Substitutions in a minibinder against a dodecin domain-containing protein

A leucine on a β-strand marked the middle of the binding site on the target, a dodecin domain-containing protein from Euzebyales. Beside it ran a helix bearing both small and acidic side chains. All structures and binding effects described here were computed by a prediction model, and none was measured in a laboratory.

Target sequence: MAVLNSIELQGVSETGWREAANEALSEAGRTLRHIRRMDVLGTSAAVGSDGAVTEYRAQVRLTFEVETAHEREGRAGATPQGRPPRAGR

Starting binder, 80 residues: SKDERIKNRLAELLATSSPESKLLRRDFLREWKKLGGKDPLKAARKVVEKGRKENEKMGDPHLKIHVNLLEREVKRLEAQ

Predicted complex (target, then binder):
């Protein structure tokens, strides 16, 4: 049974909020193999002295699957990806 | 100033509710203060190094990803 875990990240970009969110998603994807969901929790922007946006910021929550202890025990010598969430504890 | 702008960008990158980003942000601002409020990129690299050493023991993807994201932004700013 797959267990879900999440991580909150903030991405930044000079281009736009979508690009800022994708910076965070791209970096997390270098580590996590099974990202299932991205929720954009909020956006903000830095505004320069001339009134132009200079930096876009996107706060995201990424939900991903992790190997449970049961799944690890079924594969001798395997190390689980990250910590499972503490459901019901 | 350029240092203040870079410090603000790096601190903002670490401004999430997660325990890992809060820890890194606290360490970053502390290191930046030790440098006299200067050279935020050097401060951030010290935080990256410390975070990588801690992660060698834990193997926690949460900390790893936060450290990687910080280092990615540091490298980008250094190239500008």
């Amino acid at each position: 049974m797959a267990v879900l875990n999440s991580i909150e990240l903030q991405g930044v970009s000079e281009t736009g909020w979508r690009e800022a969110a994708n910076e965070a998603l791209s970096e997390a994807g270098r580590t996590l193999r099974h990202i299932r969901r991205m929720d954009v929790l909020g956006t903000s922007a830095a505004v320069g002295s001339d009134g132009a946006v200079t930096e876009y910021r996107a706060q995201v929550r990424l939900t991903f699957e992790v190997e449970t202890a049961h799944e690890r025990e079924g594969r001798a010598g395997a190390t689980p990806q990250g910590r499972p969430p503490r459901a019901g504890r | 100033s350029k240092d203040e702008r870079i410090k603000n960008r790096l601190a903002e990158l670490l401004a999430t509710s997660s325990p890992e980003s809060k820890l890194l942000r606290r360490d970053f601002l502390r290191e930046w203060k030790k440098l006299g409020g200067k050279d935020p990129l050097k401060a951030a690299r010290k935080v990256v190094e410390k975070g990588r050493k801690e992660n060698e023991k834990m193997g926690d993807p949460h900390l790893k990803i936060h450290v990687n994201l910080l280092e990615r932004e540091v490298k980008r700013l250094e190239a500008q």

At the start, binder helix 1 and the following loop lay against the target's strands, while helix 4 reached both the central leucine, target L9, and the target helix. Each step was compared with the parent, the best design up to that point.

Step 1. After substitution of L to S at position 69, in binder helix 4, predicted binding remained comparable. The leucine had rested against target L9 and E27, whereas the serine only grazed Q10 and E27. The contacts did not explain why this loss cost so little. The parent was retained.

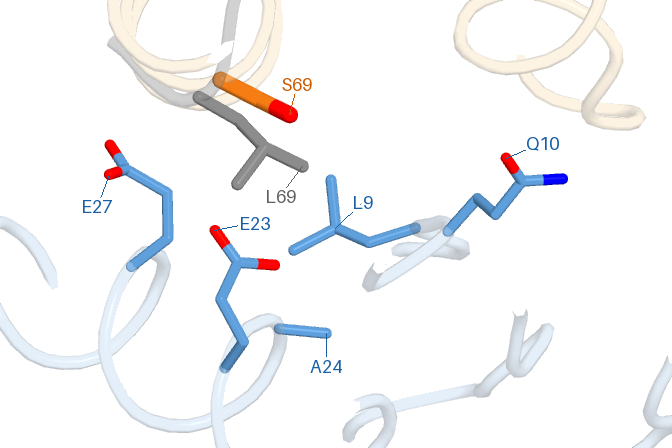
L to S at position 69 with target L9, Q10 and E27, showing the old side chain in gray, the new one in orange and target residues in blue. In every panel, a dashed line is a polar contact in that particular model; some don't hold up in repeat predictions, and the text doesn't count them.

Step 2. Binding was evaluated for M to K at position 58 together with E to L at position 73, a pair predicted to help greatly. Position 58, in helix 3, made no steady target contact with either side chain. In helix 4, E73 had brushed target V12 and L73 brushed E55, while binder R72 and R76 gained packing against target E23 and V12, respectively. Removing a negative charge near an acidic surface may have helped, but neither substitution could be credited alone. Both were carried forward.

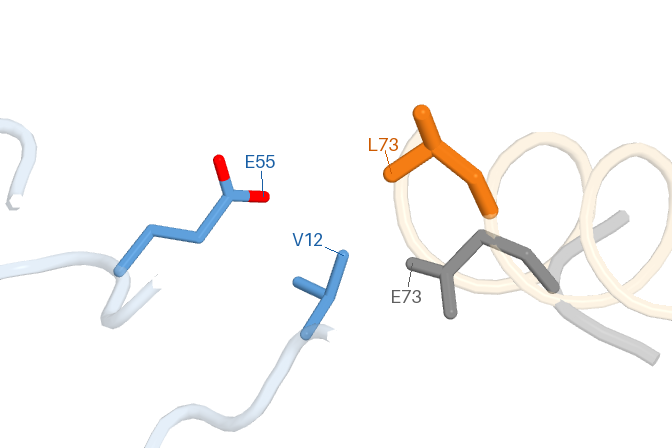
E to L at position 73 with target V12 and E55.

Step 3. Next to the parent, the variant with R to M at position 76 was predicted to bind worse. The arginine, late in helix 4, had lain against target V12, but the methionine found no steady partner. A long, positive side chain probably suited this region, which included target E14 and E23. R76 was kept.

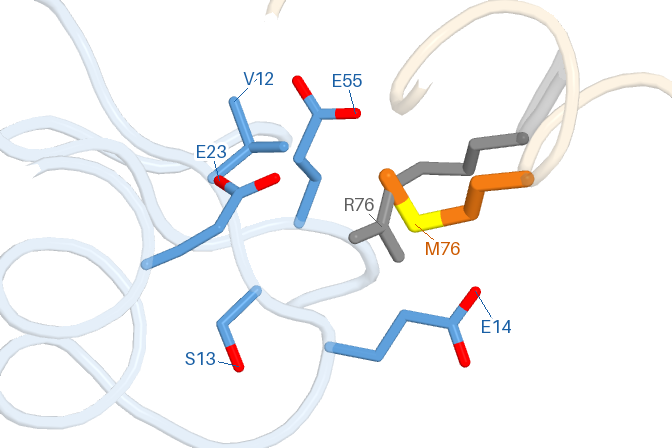
R to M at position 76 with target V12, E14 and E23.

Step 4. Modelled binding after I to V at position 65 deteriorated. Both side chains sat on helix 4 against the largely nonpolar patch of target I7, L9, A28, T31 and L32. Valine is one carbon smaller and presumably filled the space less completely. New contacts from binder P61, H62 and K64 did not compensate, and I65 stayed.

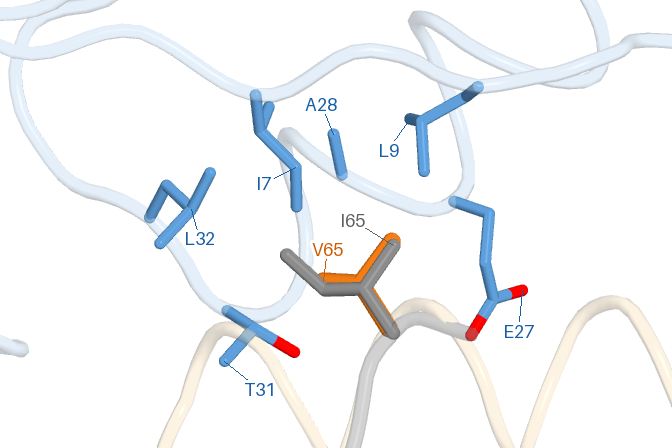
I to V at position 65 with target I7, L9, A28, T31 and L32.

Step 5. The substitution E to D at position 12, in helix 1, hurt predicted binding. The aspartate preserved the glutamate's salt bridge to target R57, and it added packing against R57 and a backbone hydrogen bond to Q10. These contacts did not account for the decline. The parent was unchanged.

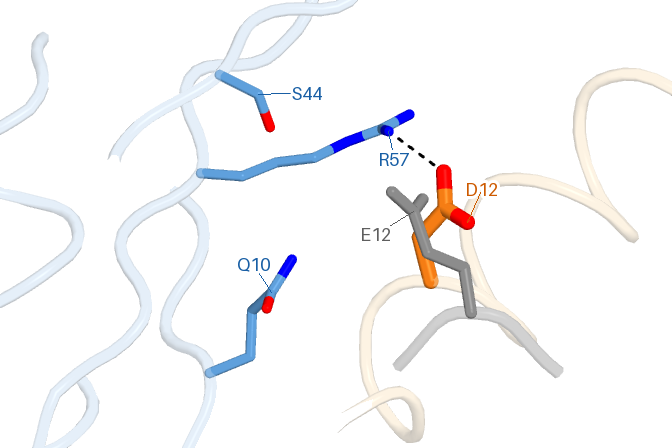
E to D at position 12 with target Q10 and R57.

Step 6. Compared with the parent, the variant with R to H at position 76 was expected to bind far worse. The histidine formed a hydrogen bond to target E14 but gave up the arginine's contact with V12, and binder R72 shifted its packing from target E23 to E27. Like methionine, histidine lacks the reach and dependable charge of arginine, which may explain both results. R76 again remained.

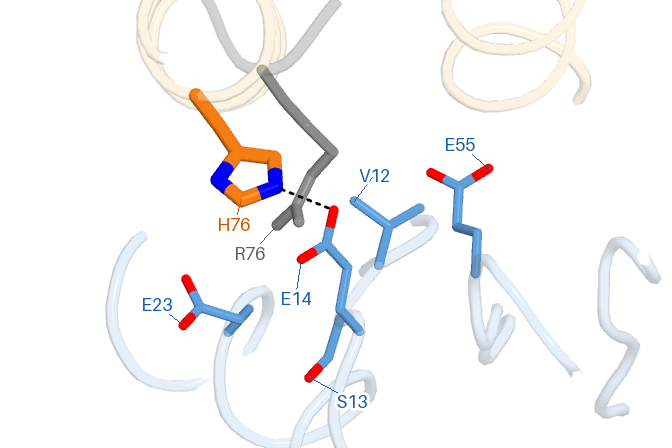
R to H at position 76 with target V12, E14 and E23.

Step 7. Predicted binding after H to Y at position 62, near the start of helix 4, improved. The histidine had packed only against target I7, whereas the tyrosine also reached L32, F64 and P85. Its larger ring apparently covered more of this nonpolar surface, outweighing the contact that binder I65 lost with target I7. The variant became the parent.

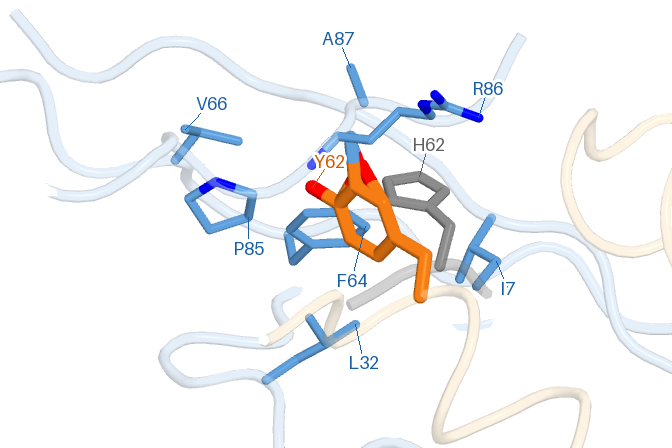
H to Y at position 62 with target I7, L32, F64 and P85.

Step 8. Binding was evaluated for L to K at position 69, which was predicted to hurt considerably. The leucine had touched target L9, E23 and E27. The lysine still met L9 and E27, formed a salt bridge with E23 and hydrogen-bonded to the Q10 backbone, but binder R9 and S18 lost hydrogen bonds elsewhere. Since serine had been tolerated in an earlier parent, the likely problem was a partly buried charge beside target L9 rather than the loss of leucine. L69 was kept.

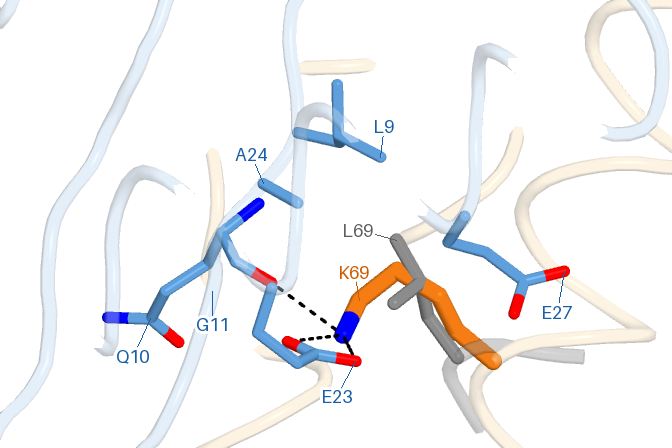
L to K at position 69 with target L9, Q10, E23 and E27.

Step 9. Next to the parent, the variant with L to I at position 73 bound far worse in the model. The leucine had only skimmed target E55, while the isoleucine settled against V12. However, binder R9 lost its contacts with target Q10 and R57, and binder Y62 lost target L32. Branching close to the backbone may have disturbed the seating of the helices, although the local contacts gave no clear cause. L73 stayed.

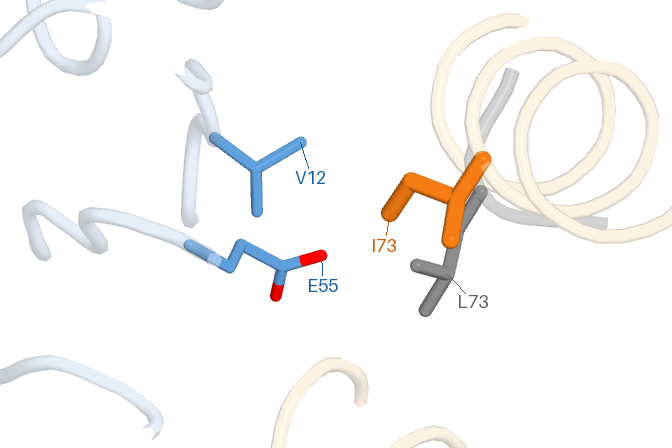
L to I at position 73 with target V12 and E55.

Step 10. Computed binding after I to Y at position 65 deteriorated sharply. The isoleucine had fitted among target L9, A28, T31 and L32, but the model could not place the tyrosine variant reliably, so its contacts were unknown. The ring was probably too bulky for this space. The substitution was discarded.

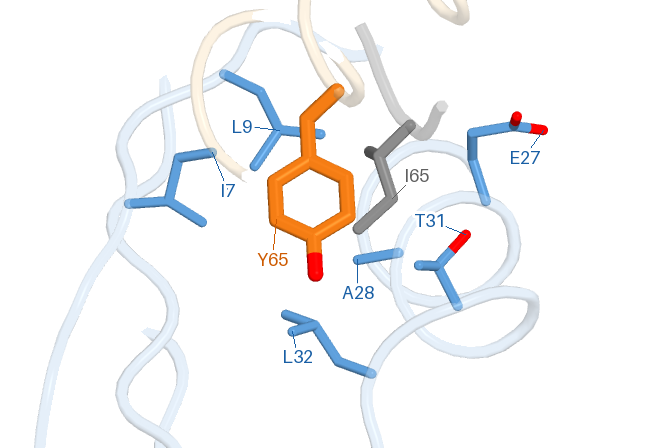
I to Y at position 65 with target L9, A28, T31 and L32.

Step 11. The substitution Y to S at position 62 badly hurt predicted binding. Serine retained target I7 but lost L32, F64 and P85, and binder R9 again parted from target Q10 and R57. Together with the histidine result, this suggested that the position benefited from a ring large enough to span the patch. Y62 was retained.

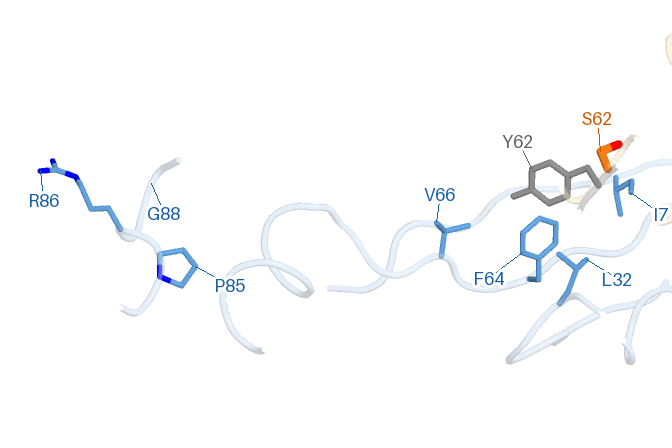
Y to S at position 62 with target I7, L32, F64 and P85.

Step 12. Relative to the parent, the variant with L to F at position 13, in helix 1, was predicted to bind better. The leucine had contacted target Q10, and the phenylalanine covered both Q10 and V12. Binder L69 also gained target A24, although binder E12 lost its salt bridge to R57. The broad ring plausibly lay better across the strand surface. This variant became the parent.

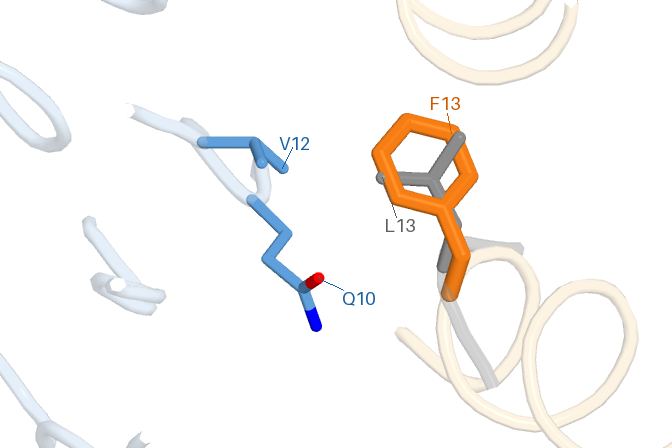
L to F at position 13 with target Q10 and V12.

Step 13. Modelled binding after P to K at position 61, at the start of helix 4, remained comparable. The proline had made only glancing contact with target T31, whereas the lysine leaned on T31 and L32. Binder I65 and H66 also gained target I7. Extra contact at this rim evidently added little, and the parent stood.

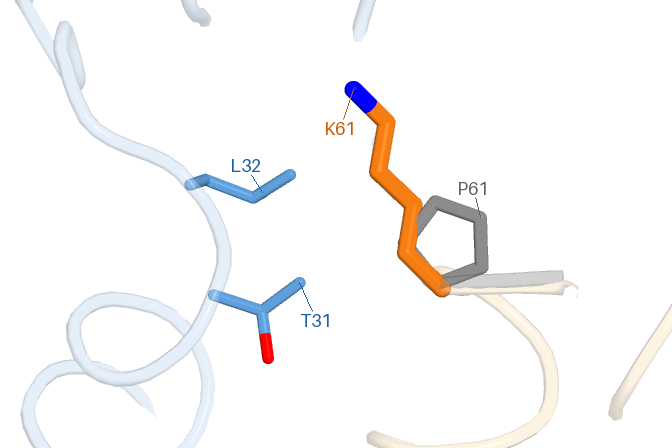
P to K at position 61 with target T31 and L32.

Step 14. Binding was evaluated for F to L at position 13 together with E to H at position 20, which hurt it in the prediction. Position 13 lost target V12, binder L69 lost target A24, and binder R76 lost its hydrogen bond to the V12 backbone. Position 20, in helix 2, had no lasting target contact before or after. Given step 12, removal of the ring was the likelier cause, though an effect of H20 could not be excluded. Neither substitution was kept.

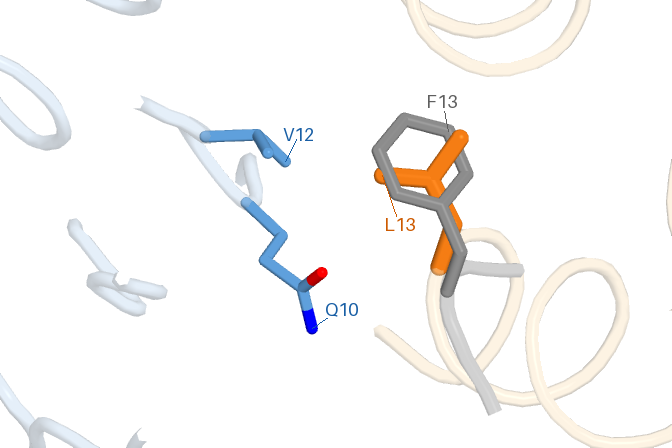
F to L at position 13 with target Q10 and V12.

Step 15. The variant with P to R at position 19, in helix 2, was predicted to bind about as well as the parent. The proline had touched R86 in the target's C-terminal tail, while the arginine held no stable contact. That peripheral interaction thus appeared dispensable. The parent was retained.

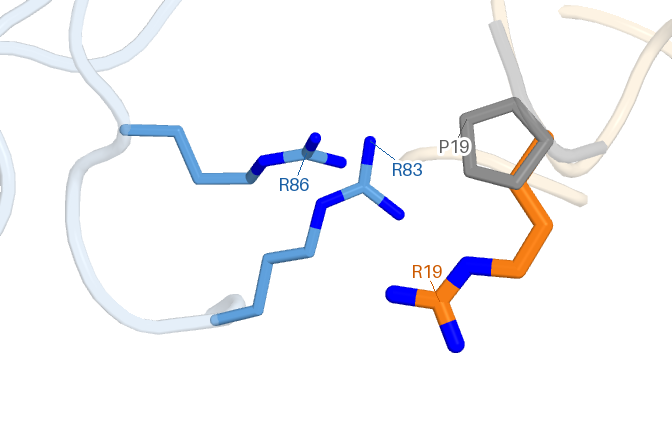
P to R at position 19 with target R83 and R86.

Step 16. Predicted binding after I to N at position 65 deteriorated greatly. The asparagine hydrogen-bonded to target T31 and touched E27, but abandoned the isoleucine's packing against L9, A28 and L32. A polar amide was presumably a poor exchange for hydrocarbon in this patch. I65 remained.

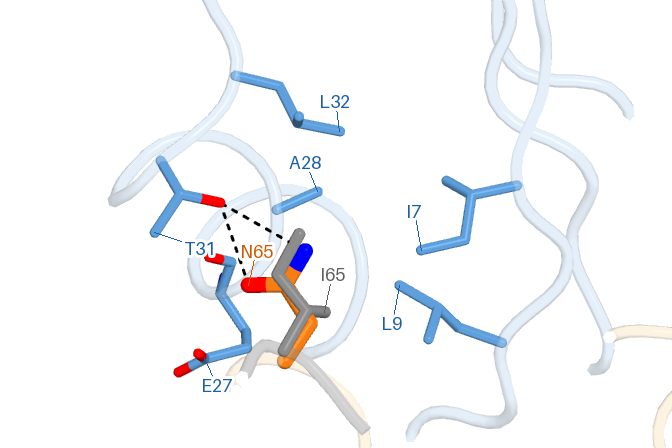
I to N at position 65 with target L9, E27, A28, T31 and L32.

Step 17. The substitution I to T at position 65 was also predicted to hurt binding severely. Threonine kept target L9 and A28, touched E27 and hydrogen-bonded to T31, but lost L32, which binder P61 now contacted. Threonine resembles valine in shape yet caused a larger decline, in a later parent, suggesting that polarity added to the cost of smaller size. The substitution was not adopted.

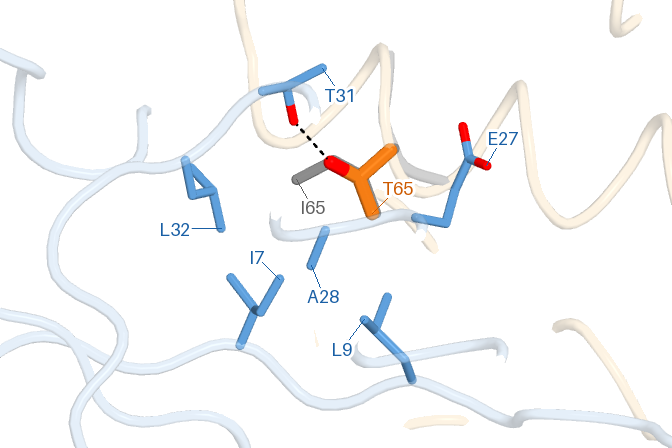
I to T at position 65 with target L9, E27, A28, T31 and L32.

The best design overall came from step 12. It carried L to F at position 13, M to K at position 58, H to Y at position 62 and E to L at position 73. It was predicted to bind far better than the starting binder, and its interface was modelled with confidence.

Final binder: SKDERIKNRLAEFLATSSPESKLLRRDFLREWKKLGGKDPLKAARKVVEKGRKENEKKGDPYLKIHVNLLERLVKRLEAQ

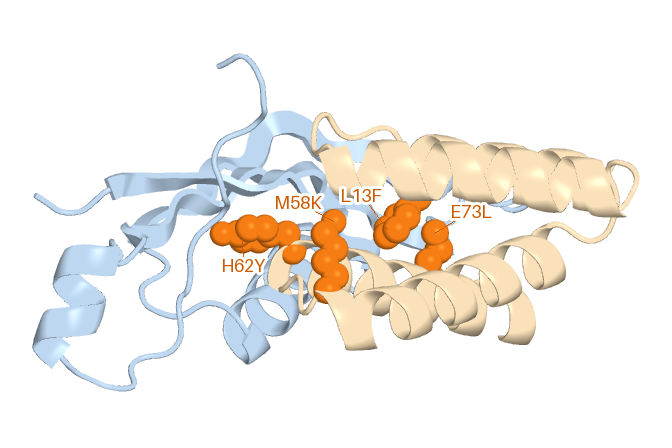
The whole final complex, with the target in pale blue, the binder in pale orange and side chains that differ from the start as orange spheres.

For this target, the predictions favored a closely fitted nonpolar core. Binder position 65 did best with isoleucine against target L9, A28, T31 and L32, ahead of smaller, bulkier and polar alternatives. Aromatic rings were favored on either side: tyrosine at 62 over target I7, L32 and F64, and phenylalanine at 13 over Q10 and V12. Leucine was preferred to isoleucine at 73, while 69 accepted leucine or serine but not lysine.

Around this core, the predictions favored arginine at 76, which in the final model met target V12 and E23, and glutamate over aspartate at 12. Binder R9 and R72 formed salt bridges with target E55 and E27, and loop residues T16, S17 and S18 hydrogen-bonded to target E8, but these positions were never varied. Positions 19 and 61 tolerated the substitutions tried. The main thing to avoid, according to the predictions, was trading nonpolar fit near target L9 for a hydrogen bond or a salt bridge.